A minibinder for the UBX domain of Arabidopsis PUX10

The starting design is a 90-residue helical minibinder that lays its third and fourth helices across strands and loops of its target, the UBX domain of plant UBX domain-containing protein 10 from Arabidopsis thaliana.

Target sequence: KGPDVTQVLVRFPNGERKGRMFKSETKIQTLYDYVDSLGLLDTEEYSLITNFPRTVYGRDKESMSLKDAGLHPQASLFI

Starting design: NNFRKILGLSEESLKTIRRLTEEEVIIFIKSGDYSEKSKNFAMQRVFDRVVDYLQDNLGISYSKIMAHEEDLEALIEFLFKETLRRLKSQ

The two are predicted to dock like this:
Amino acid sequence: KGPDVTQVLVRFPNGERKGRMFKSETKIQTLYDYVDSLGLLDTEEYSLITNFPRTVYGRDKESMSLKDAGLHPQASLFI
Amino acid sequence: NNFRKILGLSEESLKTIRRLTEEEVIIFIKSGDYSEKSKNFAMQRVFDRVVDYLQDNLGISYSKIMAHEEDLEALIEFLFKETLRRLKSQ
Repeated sequence: KGPDVTQVLVRFPNGERKGRMFKSETKIQTLYDYVDSLGLLDTEEYSLITNFPRTVYGRDKESMSLKDAGLHPQASLFI
Repeated sequence: NNFRKILGLSEESLKTIRRLTEEEVIIFIKSGDYSEKSKNFAMQRVFDRVVDYLQDNLGISYSKIMAHEEDLEALIEFLFKETLRRLKSQ
């Protein structure tokens, strides 16, 4: 993977784990679009959360890039 | 509450969690990058591996694990720091 690529893992409430690579300049909005597109959730009322430190990337942060959000080069998010 | 007590984790399960922690601490030490960001990534990797272990090997549901995710985070931070101190003192 290239130096501008971010590996993202998302953990879903049903126990599924989905991974995908994104460019580090990708907006968090794209993460939400990806998650919604998978069809694993029956709601749009959720937030993406990570640990160390615990951070909530709410819809209010959709314009932030993955890099600026501190998610590059690797992020693990749960719902 | 203590994460291990709440979930009723056996001594063997705790040994596994400590082993997973030690593996990531060793990688962190060998990386040569001791920044807080690097340490946070290492602890996140431990968290991910422990959640996988609890789900895949012990059959504990995602909802039960994540209901106590802050307790798990605290446990991992404790084990990571304890292990790091121990290995650096050798």

Binder residues N40, M43, Q44, F47, E73 and I76 surround the target's loop residue F52. On the strands, binder D48, D52 and D56 form salt bridges with target R11, R17 or both, while binder Y62 lies against target R11, F12 and P13, and binder M66 covers target F78. Binder E69 and E70 pair with target R54, and binder K37 and F41 reach the target loop carrying H72 and P73.

All structures and binding outcomes here are computed predictions, not measurements. Each step changes the incumbent, the best design so far, and every changed residue is the binder's.

1. E77->R reverses a charge on helix 4, where the glutamate only grazes target F52. Once it is introduced, the predicted interaction strengthens, and this design becomes the incumbent. R77 rests against target F52, and binder Q44 gains hydrogen bonds to target N51 and the F52 backbone, though some packing on the strands is lost. The longer side chain probably covers the aromatic ring better.

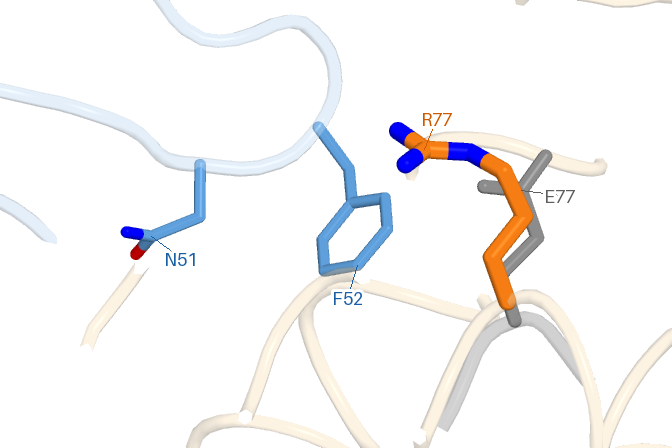
E77->R beside target N51 and F52, with the old side chain gray, the new one orange and target residues blue. Here and below, any dashes link polar atoms that lie close in one sampled model; some don't hold up in repeat predictions, and the text doesn't count them.

2. F41->Q, Q44->E and D48->A all fall on helix 3. F41 lightly touches target P73 and Q74, Q44 hydrogen-bonds to target N51 and F52, and D48 to target R11 and S76. The substitutions enhance predicted affinity and are carried forward. E44 keeps the backbone hydrogen bonds and adds contact with target T50, while Q41 and A48 make only glancing contacts. A closer fit at the loop, or less cost in stripping water from an aspartate, may help, but no one change can take the credit.

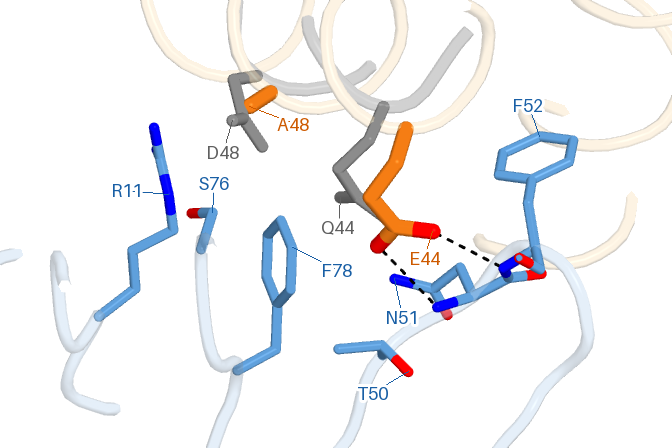
Q44->E and D48->A with target R11, T50, N51, F52, S76 and F78.

3. A48->G and E69->A shorten side chains with faint contacts, A48 to target R11, S76 and F78, and E69 to target N51 and R54. The model suggests that they leave affinity about where it was, so the incumbent stays. Both new residues remain marginal, and hydrogen bonds appear elsewhere as binder V51 loses contact with target F78. Neither old side chain seems to contribute much.

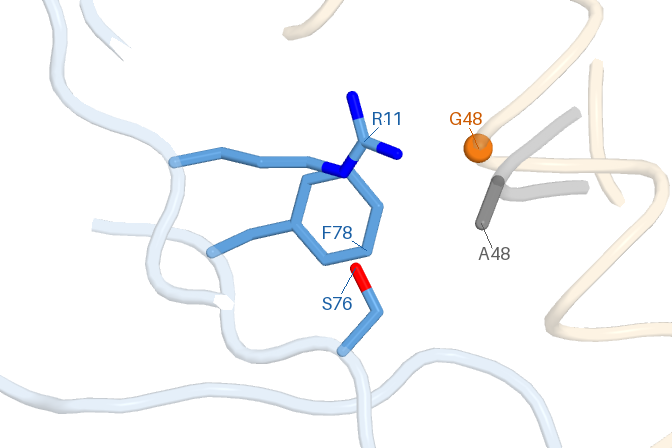
A48->G near target R11, S76 and F78.

4. Q55->W enlarges a helix 3 residue that skims target R11, G15 and R17. Y62->V shrinks a helix 4 residue that lies against target R11, F12, P13 and F78 and hydrogen-bonds to the target's I79 backbone. For predicted binding, the pair is very harmful, and it is dropped. W55 meets target G15, but V62 loses the hydrogen bond and hardly reaches the surface the tyrosine covered. That loss is the likely cause, although the tryptophan may share the blame.

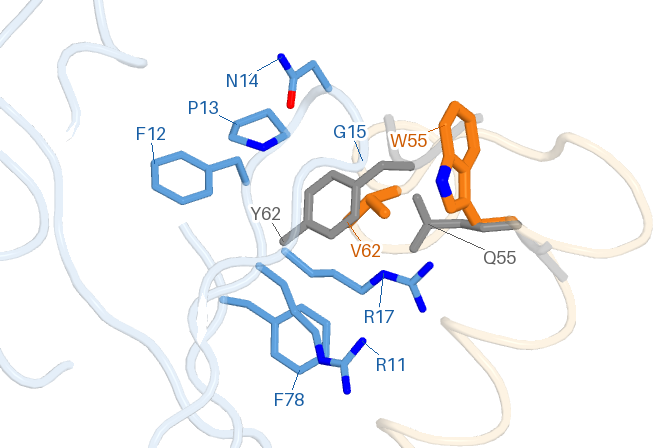
Y62->V and Q55->W with target R11, F12, P13, G15, R17 and F78.

5. E44->K reverses the charge lying against target T50, N51 and F52, and R77->K swaps the basic residue resting on target F52. Following these changes, modelled binding is essentially unaltered, and neither is kept. K44 still hydrogen-bonds to the backbone of target N51 and F52, and K77 still covers the ring. This suggests that position 44 does not need a negative charge.

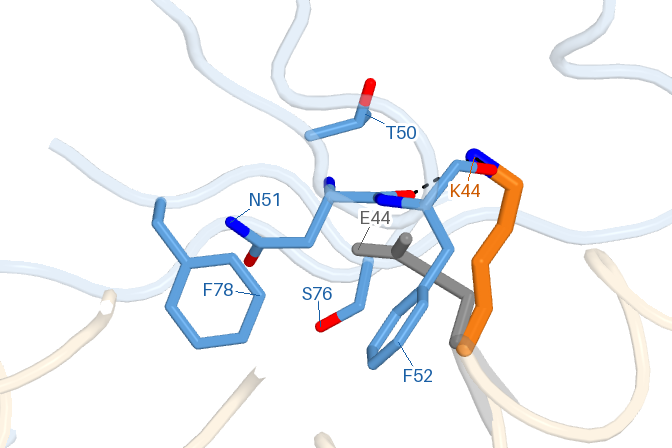
E44->K with target T50, N51, F52, S76 and F78.

6. V51->Y replaces a helix 3 contact with target F78, D56->W removes a salt bridge to target R17, and Y62->F removes the hydroxyl from the tyrosine that hydrogen-bonds to target I79. Once they are introduced, the predicted interaction weakens sharply, and the incumbent stands. The model cannot place this binder reliably, so there are no new contacts to interpret. Crowding by the larger rings and the loss of polar anchors are both plausible causes.

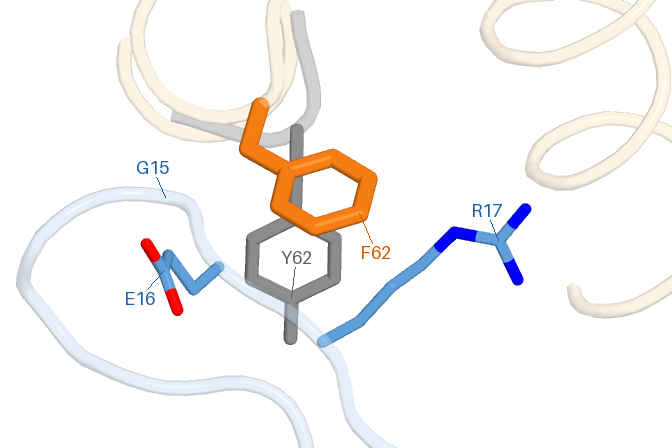
Y62->F, with the old binder laid onto the new pose, near target G15, E16 and R17.

7. E44->Q restores the starting residue against target T50, N51 and F52, and Q55->E adds a charge where glutamine brushes target R11, G15 and R17. The substitutions greatly reduce predicted affinity and are discarded. E55 forms a salt bridge with target R17, while Q44 loses packing against target T50 and N51 and the hydrogen bond to the F52 backbone. A looser hold on that loop may be responsible, or E55 may sit poorly between the binder's acidic D52 and D56.

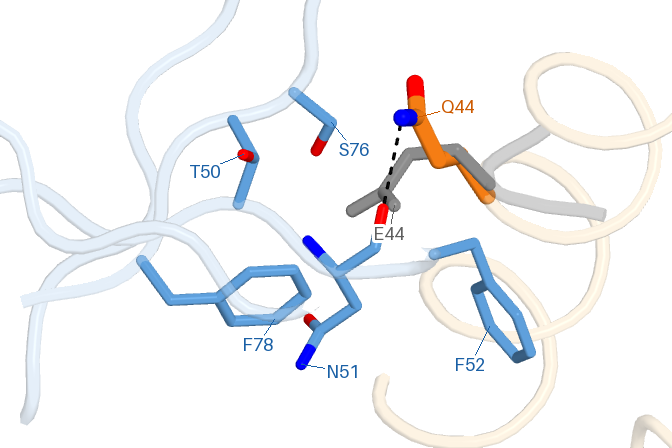
E44->Q with target T50, N51, F52, S76 and F78.

8. R45->Y and D52->V alter helix 3, where R45 just reaches target Q74 and D52 forms salt bridges with target R11 and R17. The model suggests that they leave affinity far lower than before, so the incumbent remains. No dependable bound arrangement emerges. Taking a shared partner away from the target's arginines is a likely reason, though the tyrosine's effect cannot be separated out.

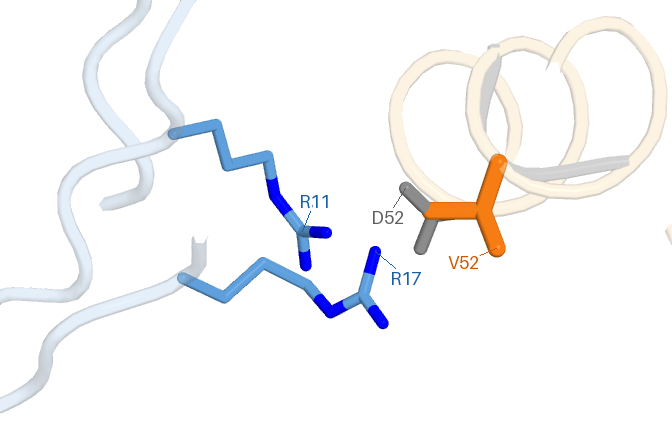
D52->V, with the old binder laid onto the new pose, near target R11 and R17.

9. E69->A, now alone, trims the helix 4 glutamate that grazes target N51 and R54. For predicted binding it is inconsequential, and it is not kept. A69 retains a faint contact with target N51, with small shifts elsewhere. As in step 3, the glutamate appears dispensable.

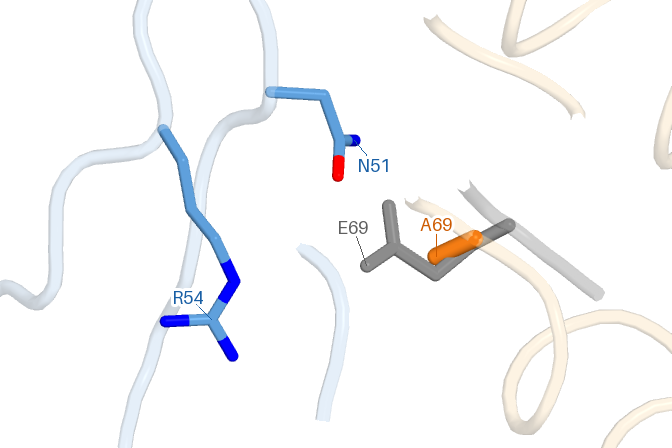
E69->A beside target N51 and R54.

10. E70->L and E73->A remove acids from helix 4. In the incumbent, E70 has no lasting contact with the target, and E73 lies against target F52. Following the changes, predicted binding is enhanced, and both enter the incumbent. L70 leans on target R54, A73 still meets target F52, and binder Q41 gains a hydrogen bond to the target's H72 backbone. Nonpolar side chains may better suit the ring and the arginine's hydrocarbon stem, though neither change is tested alone.

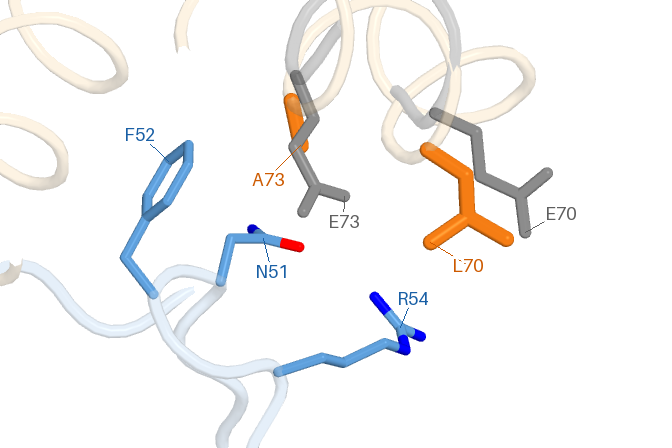
E73->A and E70->L with target N51, F52 and R54.

11. S31->A on helix 2 and S63->R on helix 4 replace serines with no stable target contact, while E69->A removes what is now a salt bridge to target R54. Once they are introduced, the modelled interaction persists much as before, and the incumbent is retained. R63 reaches target P13 and A31 stays clear, while A69 only brushes target R54 and binder L70 loses its contact there. Small gains and losses may cancel.

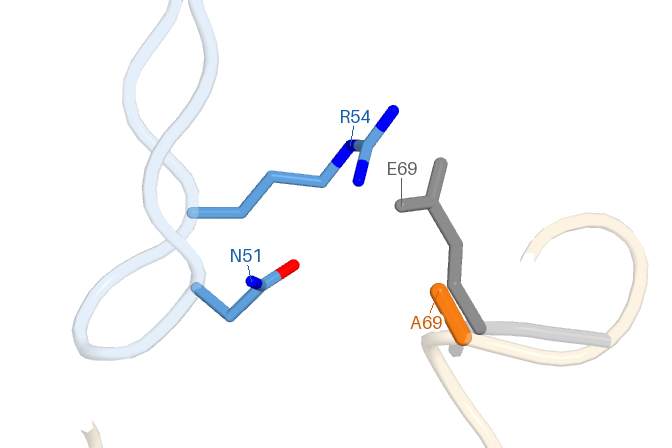
E69->A with target N51 and R54.

12. M43->F puts an aromatic ring where a helix 3 methionine meets target F52, and L70->M replaces the leucine against target R54. The substitutions are roughly neutral for predicted affinity and are not adopted. F43 keeps the contact with target F52, whereas M70 finds no steady partner. Position 43 seems to accept either hydrophobic residue, unless a gain there masks a loss at 70.

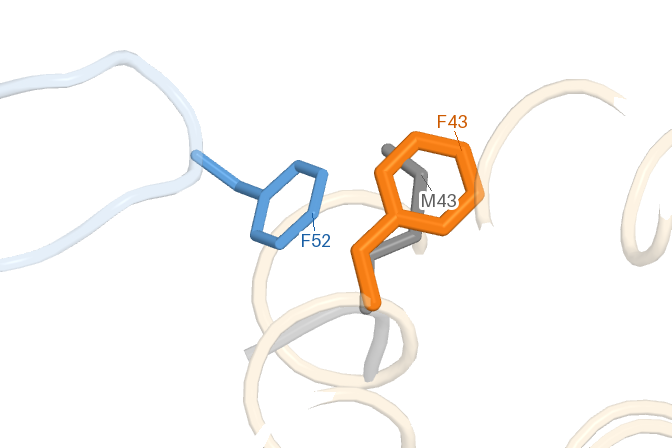
M43->F beside target F52.

13. K37->H on helix 3 and S63->R on helix 4 change residues that make no persistent target contact in the incumbent. The model suggests that they leave affinity slightly higher than before, and both are carried forward. H37 settles against target G70 and hydrogen-bonds to the target's H72 backbone, while R63 only grazes target P13. Binder Q41 moves its hydrogen bond to the backbone of target Q74, a residue binder R45 now also meets. The fuller contact with this loop may explain the small gain, but the histidine is not tested alone.

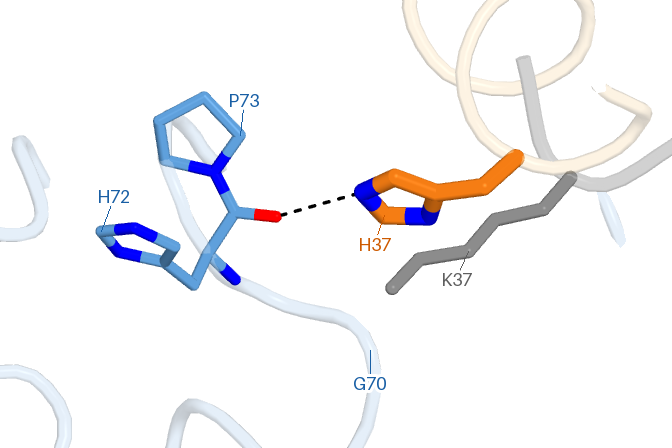
K37->H with target G70, H72 and P73.

14. S13->D and S31->A replace helix 2 serines that have no regular contact with the target. For predicted binding they make little difference, and the incumbent stays. Neither new residue engages the target, which probably explains the result.

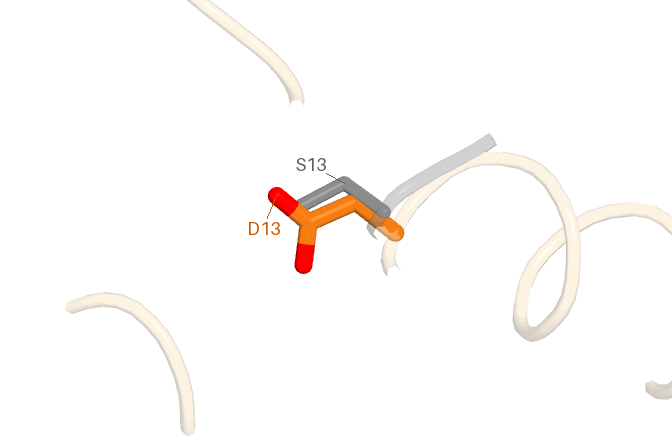
S13->D, with no target residue near enough to be drawn.

The best design overall is the incumbent from step 13, carrying K37->H, F41->Q, Q44->E, D48->A, S63->R, E70->L, E73->A and E77->R. It is predicted to bind far better than the starting design, and its interface is modelled with confidence.

Final design: NNFRKILGLSEESLKTIRRLTEEEVIIFIKSGDYSEHSKNQAMERVFARVVDYLQDNLGISYRKIMAHELDLAALIRFLFKETLRRLKSQ

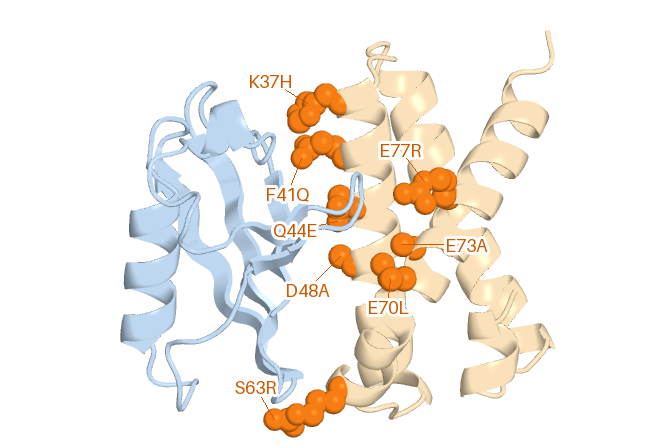
The final complex, with the target pale blue, the binder pale orange and the side chains that differ from the start as orange spheres.

The predictions favor a largely nonpolar enclosure for target F52, built from binder N40, M43, F47, A73, I76 and a long side chain at 77, where arginine does better than glutamate. Binder position 44 should hydrogen-bond to the backbone of target N51 and F52, as both glutamate and lysine do. Leucine at binder position 70 against target R54 and histidine at 37 against the target's H72 loop each belong to a favorable pair of changes, the latter only slightly so. Binder position 48 can be small, and 69 need not be acidic.

On the strands, the predictions favor keeping binder D52 and D56 opposite target R11 and R17, binder V51 and M66 over target F78, and a tyrosine at 62 for both packing and hydrogen bonding. They argue against combinations that strip away those acids or that tyrosine while adding bulky aromatics to helix 3, and against glutamine at 44 together with glutamate at 55, despite the salt bridge gained. Each of these large predicted losses involves several changes, so the warnings apply most firmly to the combinations.